An arginine on one helix of our target, long, positively charged and able to donate hydrogen bonds, was the landmark of this site. Nearby lay a greasy patch of leucine, isoleucine and valine. The target was an anti-sigma factor antagonist from Micromonosporaceae, and the binder was a nanobody. Every structure and outcome here came from computation, not measurement.

The target sequence: MDNAPAAQGRPRLRIAVEKVGPDEVTVSVRGELDLATADQLRSAISALLNRGAVTCIGLDLRGLDFIDSTGIGTLVVAQRICQQVGVKLRLTAVNAFAARILGVVGVDDSLGLPPAHPDTVDLVGVD

The starting nanobody: QVQLVESGGGLVQPGRSLRLSCAASGYSLPILLAAWYRQAPGKQRELVASIASENRTKYADSVKGRFTISRDNGKNTVYLQMNSLKPEDTAVYYCNVDLGDYWGQGTQVTVSS

This is the structural model for those sequences.
């Protein structure tokens, strides 16, 4: 019986940063955001805060597959820290999973996601 | 497990300077935000200054131009340079990291003739 683990898998969290304007970037988060991976997101935000021109950070969570309380706390604290220093950090895109979890724990408003966000409900097929 | 130790306070005359230090031990993550707060007797604790990077600082209006927050990236150490001190700066000063709930004992600053 072959029980060898598939250890050569894709990284559990992948973060991409793309410039979308002269002072705006989008941070795309794919995979699992939890206790073991939250440092990667924190490091990416730290690097952006060290760039003097950035005033807006959009979080794209369309690729998020899993999030725990540490991951949620990381997002909330990062938003509050950014706000303290004049950087706007808000969700720019979510999938149905992320929208539901963030809505249930009541942090969607802090992160710029309106209550009962339409992109997580029976969308009428337009988008 | 996380410990914040403030130092550098003292009794000084108006117009003088002090430099406060805060050492954070047991904290292994990159600090995203370091801050100094102060609390005078009978008053609420208030934000004095915060720093997320060298170009991203915030100051209370009452200390702008007189106080400078800084940090040492190679150490978990935060500083507050306090120039042109006034009697209204008298307070216990506390540092804080990442908006956390843990606080040290603070360091007393007294500005008096």
């Amino acid at each position: 019986m072959d029980n060898a683990p598939a250890a050569q898998g894709r990284p559990r969290l992948r973060i991409a940063v793309e410039k979308v304007g002269p002072d705006e970037v989008t941070v795309s988060v794919r995979g699992e955001l939890d206790l073991a991976t939250a440092d990667q997101l924190r490091s990416a935000i730290s690097a952006l805060l060290n760039r003097g021109a950035v005033t807006c950070i959009g979080l794209d969570l369309r690729g998020l597959d899993f999030i725990d309380s540490t991951g949620i706390g990381t997002l909330v604290v990062a938003q509050r820290i950014c706000q303290q220093v004049g950087v706007k950090l808000r969700l720019t895109a979510v999938n149905a999973f992320a929208a539901r979890i963030l809505g249930v724990v009541g942090v969607d408003d802090s992160l710029g996601l309106p209550p009962a966000h339409p992109d997580t409900v029976d969308l009428v097929g337009v988008d | 497990q996380v410990q914040l130790v403030e130092s550098g306070g003292g009794l000084v005359q108006p117009g003088r300077s002090l430099r406060l230090s805060c050492a954070a031990s047991g904290y292994s993550l990159p600090i995203l935000l370091a801050a100094w707060y102060r609390q005078a007797p009978g008053k609420q604790r208030e934000l004095v200054a915060s720093i997320a990077s060298e170009n991203r600082t915030k100051y209370a209006d009452s200390v702008k131009g007189r106080f400078t927050i800084s940090r040492d990236n190679g150490k978990n150490t935060v500083y507050l340079q306090m120039n042109s001190l006034k009697p209204e700066d008298t307070a216990v000063y506390y540092c804080n990291v990442d908006l956390g709930d843990y606080w040290g004992q603070g360091t007393q600053v007294t500005v008096s003739s």

Numbering ran sequentially along each chain, with no antibody scheme. At the outset, the nanobody's CDR1 lay across the target's arginine, R42, and its I81. CDR2 reached the target's L49 and V85, and CDR3 supplied a salt bridge to R42. Each trial mutated the baseline, meaning the best nanobody so far.

We began with A52V in CDR2, which ranked far lower than the start. The alanine had rested against the target's V85, and with valine no reliable binding mode emerged. The branched side chain may have been hard to fit among these particular neighbours.

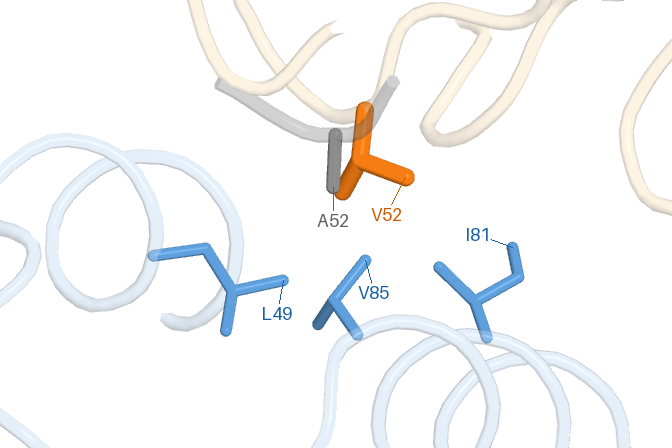
A52V near target L49, I81 and V85, with the old side chain gray, the new one orange and target residues blue. Throughout, dashed lines are the polar contacts of just the one model drawn; the text counts only contacts that most of the models share.

L32V/L33Y/D98Y also ranked much worse, leaving the complex unresolved. The CDR1 leucines had both touched the target's I81, and the nanobody's D98 had paired with R42. Reshaped packing or the lost charge could each have been responsible.

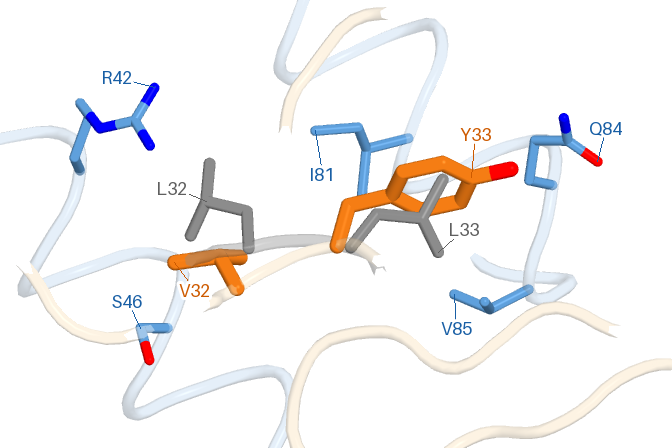
L32V and L33Y laid onto the earlier pose, near target R42, I81 and Q84.

With L33S/A52I/R56M, predicted affinity fell sharply, and the placement became uncertain. The nanobody's R56 had hydrogen-bonded to the target backbone at L49, R51 and V54, which a methionine side chain could not reproduce. Serine also offered I81 less hydrophobic surface, so blame could not be assigned.

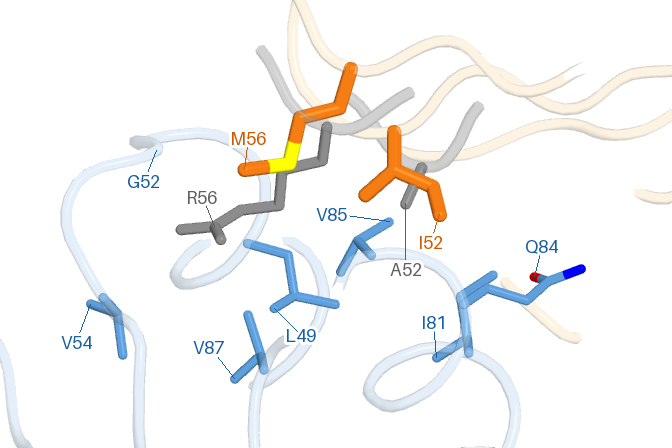
R56M and A52I near target L49, V54 and V85.

L29F in CDR1 ranked higher and became the baseline. Curiously, the leucine had sat against the target's D39 and R42, whereas phenylalanine only grazed them. Meanwhile, the nanobody's P30 gained packing against R42, and its L32 reached A78. The benefit probably came from how the loop settled.

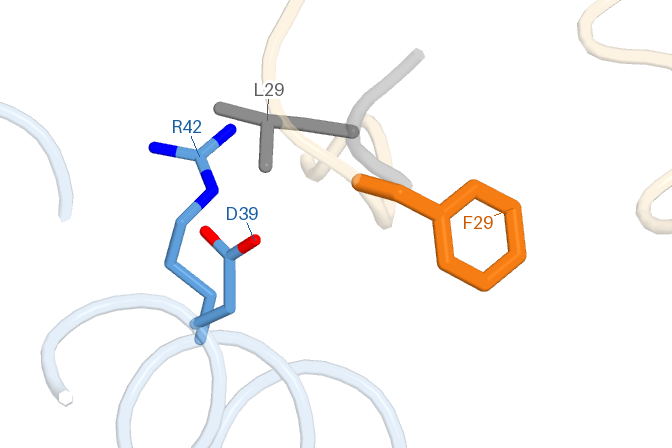
L29F beside target D39 and R42.

L32G was a far poorer predicted binder, with no dependable placement. The leucine had nestled among the target's R42, I45, S46, A78 and I81. Glycine presumably left that hollow empty and loosened the loop.

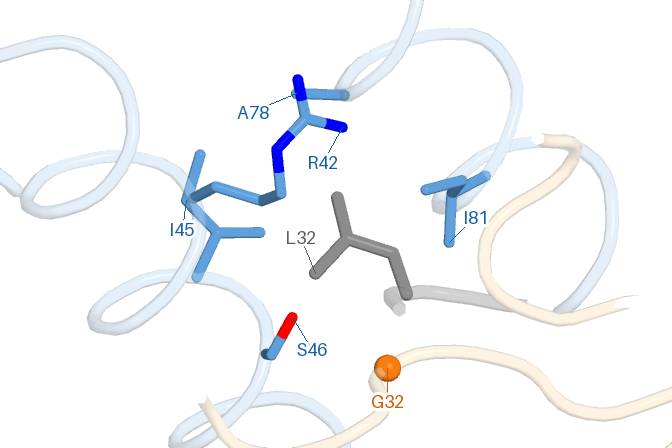
L32G among target R42, I45, S46, A78 and I81.

S53N/R56K/L99P ranked far worse, and no convincing complex formed. The nanobody's S53 and R56 had both hydrogen-bonded to the backbone of target L49, while its L99 lay against R80 and I81. Lysine kept the charge without arginine's spread of donors, and proline could have distorted CDR3, but neither was tested alone.

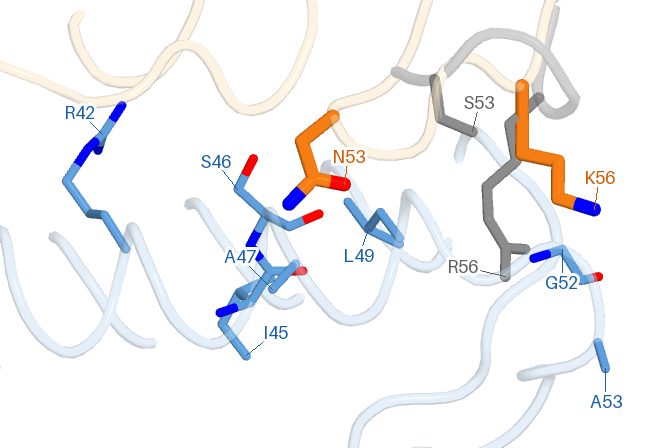
R56K and S53N laid onto the earlier pose, near target S46, L49 and G52.

For L33M/A52V/N55S, predicted affinity increased greatly, and all three mutations entered the baseline. Methionine kept the contact with the target's I81, valine now touched I81 as well as V85, and position 55 stayed peripheral. The nanobody's Y27 gained a hydrogen bond to R42, and its S53 switched from the backbone of L49 to that of S46.

Remember that A52V had fared badly alone, before L29F. Perhaps flexible methionine helped accommodate it, but no single mutation could claim the credit.

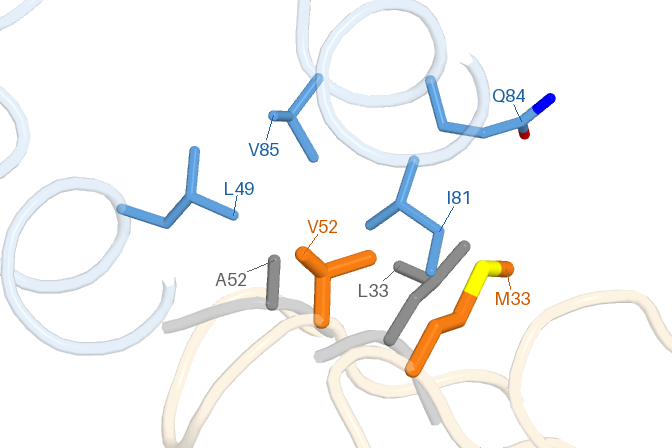
A52V and L33M near target I81, Q84 and V85.

L32D sharply decreased predicted affinity and left the orientation in doubt. An acid near the target's R42 might sound attractive, but the leucine had also contacted A78 and I81. Burying a carboxylate there was probably costly.

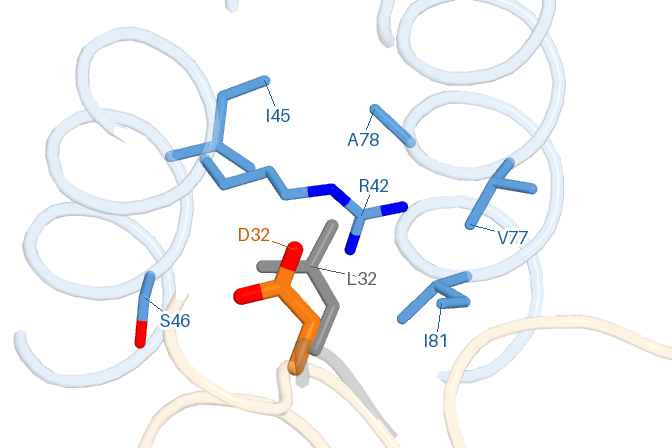
L32D laid onto the earlier pose, near target R42, A78 and I81.

S55G/R56E/D98R ranked far lower, without a credible complex. The nanobody's S55 had merely brushed N50, so the charge reversals were likelier culprits. Glutamate could not replace arginine's hydrogen bonds to the target backbone at L49 and V85, and arginine at 98 would have faced the positive R42.

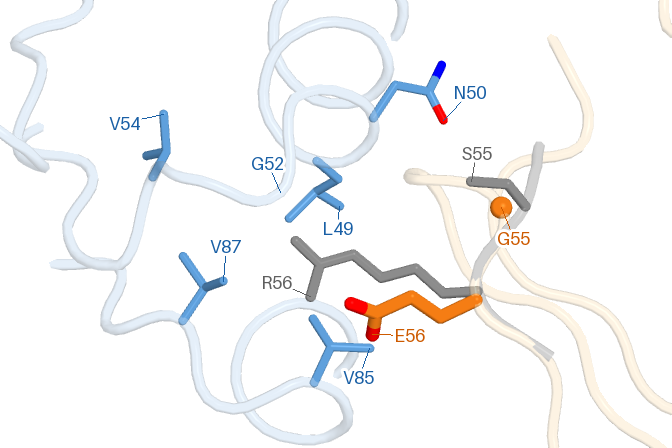
R56E and S55G laid onto the earlier pose, near target L49, N50 and V85.

F29R/S55T/L99F was a much poorer predicted binder, although it still had a defined position. The new arginine contacted the target's D39 but came close to R42, a possible repulsion, and the nanobody's Y27 and S28 lost their packing against R42. Threonine stayed marginal, while phenylalanine at 99 kept R80 and I81 but lost Q84.

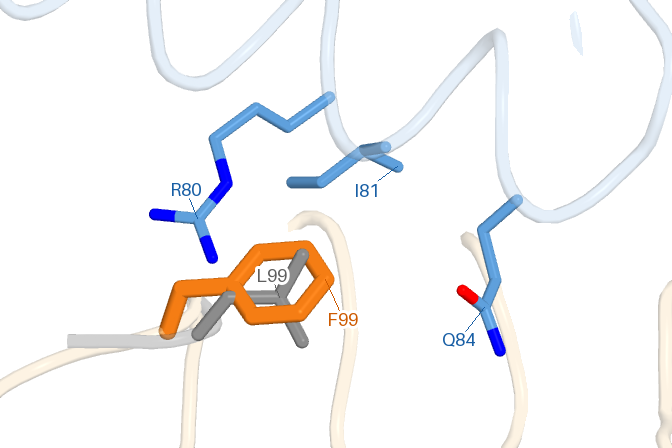
L99F near target R80, I81 and Q84.

L32S/S53L/K58I ranked much worse and could not be placed with confidence. It put a polar group into the hydrophobic seat at 32. It also removed the hydroxyl that had bonded to the target's S46 and N50, and the lysine that had reached the backbone of Q84. Any of these could have mattered.

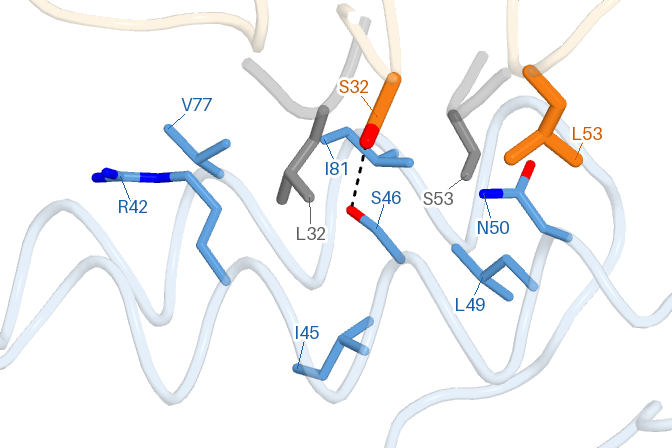
L32S and S53L near target R42, S46, N50 and I81.

Predicted affinity dropped steeply with F29V. Like phenylalanine, valine scarcely met the target, but the nanobody's Y27 lost its hydrogen bond to R42, and both Y27 and S28 stopped packing there. New contacts from its S53 to L49 and N50 did not compensate. Again, position 29 seemed to act through its neighbours.

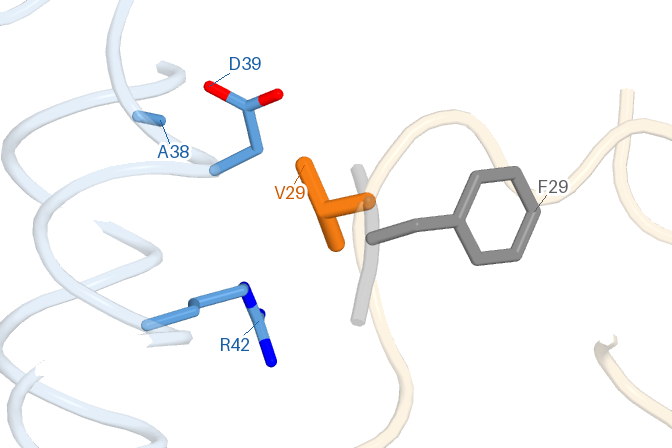
F29V beside target A38, D39 and R42.

L32F ranked lower, though less drastically than the other changes at this position. The ring kept the target's R42, A78 and I81, added I45 and V77, and lost S46. The nanobody's S53 also lost a hydrogen bond to S46, and its D98 came away from I81. The extra bulk apparently disturbed the surrounding fit.

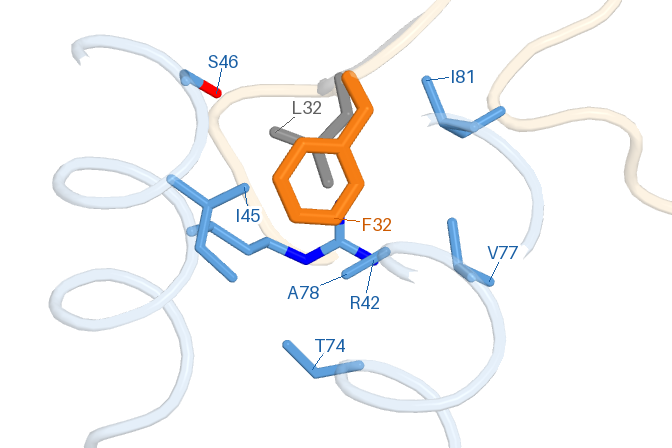
L32F among target R42, I45, V77, A78 and I81.

D98Y on its own ranked far worse, with no trustworthy binding mode. The aspartate had formed the salt bridge to the target's R42 while touching V77 and I81. Tyrosine could still hydrogen-bond, but it was neutral and much larger.

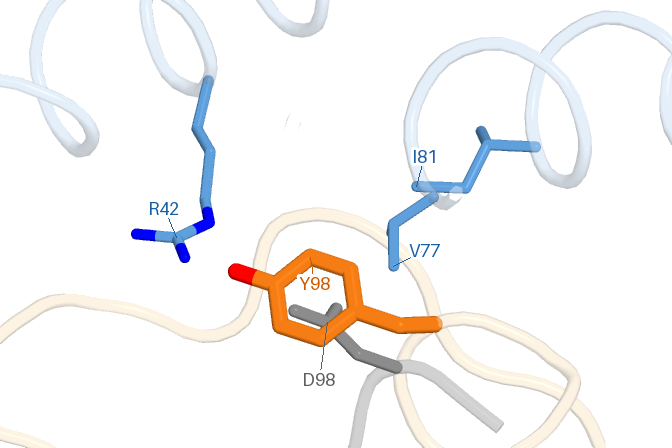
D98Y near target R42, V77 and I81.

D98F likewise brought a large decrease in predicted affinity and an unresolved complex. A purely hydrophobic ring might have suited the target's V77 and I81, yet it fared badly too. Lost charge, added bulk or both could explain the two aromatic results.

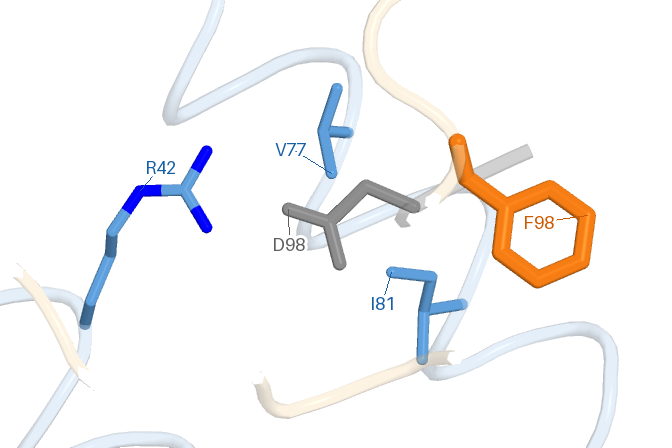
D98F laid onto the earlier pose, near target R42, V77 and I81.

I31M/V52T/S53E ranked far lower, its placement uncertain. The nanobody's I31 had hardly reached R42. Threonine brought a hydroxyl to the target's hydrophobic I81 and V85, and glutamate replaced a compact hydrogen-bond donor beside S46 and N50. Either mismatch was plausible.

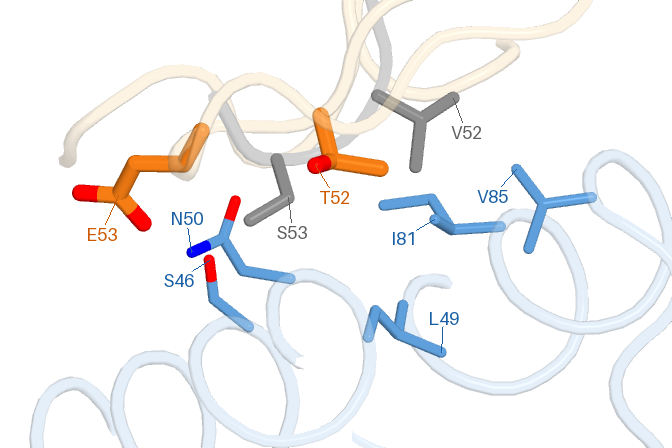
S53E and V52T near target S46, N50, I81 and V85.

S53R was a far poorer predicted binder, again lacking a reliable fit. Arginine had donors to spare, but was probably too long for the spot where serine had bonded to the target's S46 and N50.

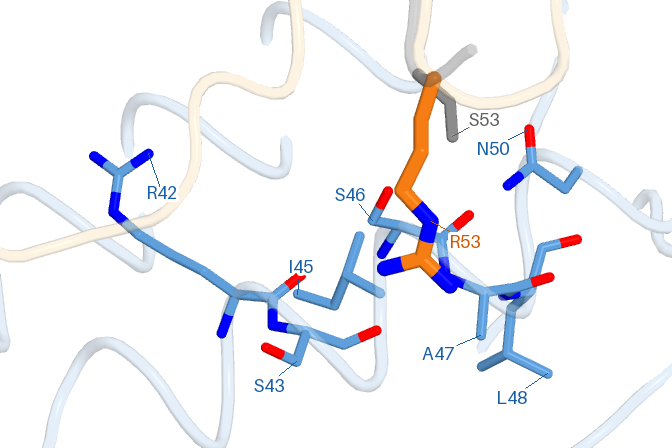
S53R laid onto the earlier pose, near target S43, S46 and N50.

The best design overall was therefore L29F/L33M/A52V/N55S. It ranked far above the start, although its predicted interface was only moderately confident.

Its sequence: QVQLVESGGGLVQPGRSLRLSCAASGYSFPILMAAWYRQAPGKQRELVASIVSESRTKYADSVKGRFTISRDNGKNTVYLQMNSLKPEDTAVYYCNVDLGDYWGQGTQVTVSS

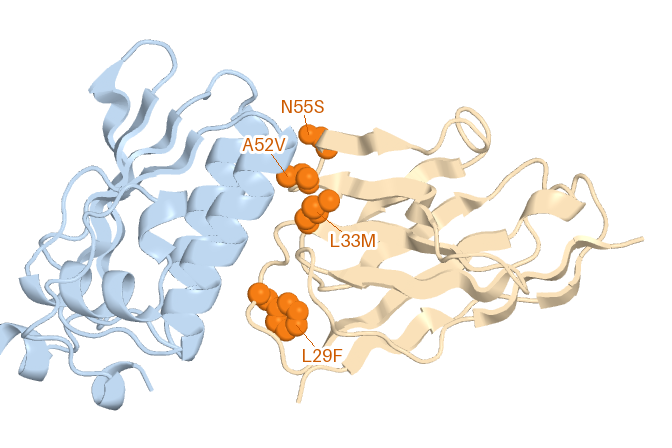
The final complex, with the target pale blue, the nanobody pale orange and side chains that differ from the start as orange spheres.

So what did this target want? Around its R42, the predictions favored a small acid at nanobody position 98, with hydrogen bonds from Y27 and the backbone of P30. Phenylalanine did best at 29, apparently by supporting that loop. The patch around the target's A78, I81 and V85 suited leucine at 32 and, in combination, methionine at 33 and valine at 52, with the nanobody's L99 covering R80 and Q84.

At the polar edge, the predictions favored a small serine at 53 for the target's S46 and N50. The nanobody's R56 and K58 bonded to the target backbone, though they were only ever replaced alongside other residues. The changes to avoid were shrinking, charging or enlarging position 32, putting a ring at 98 or a long side chain at 53, and probably bringing another positive charge close to R42.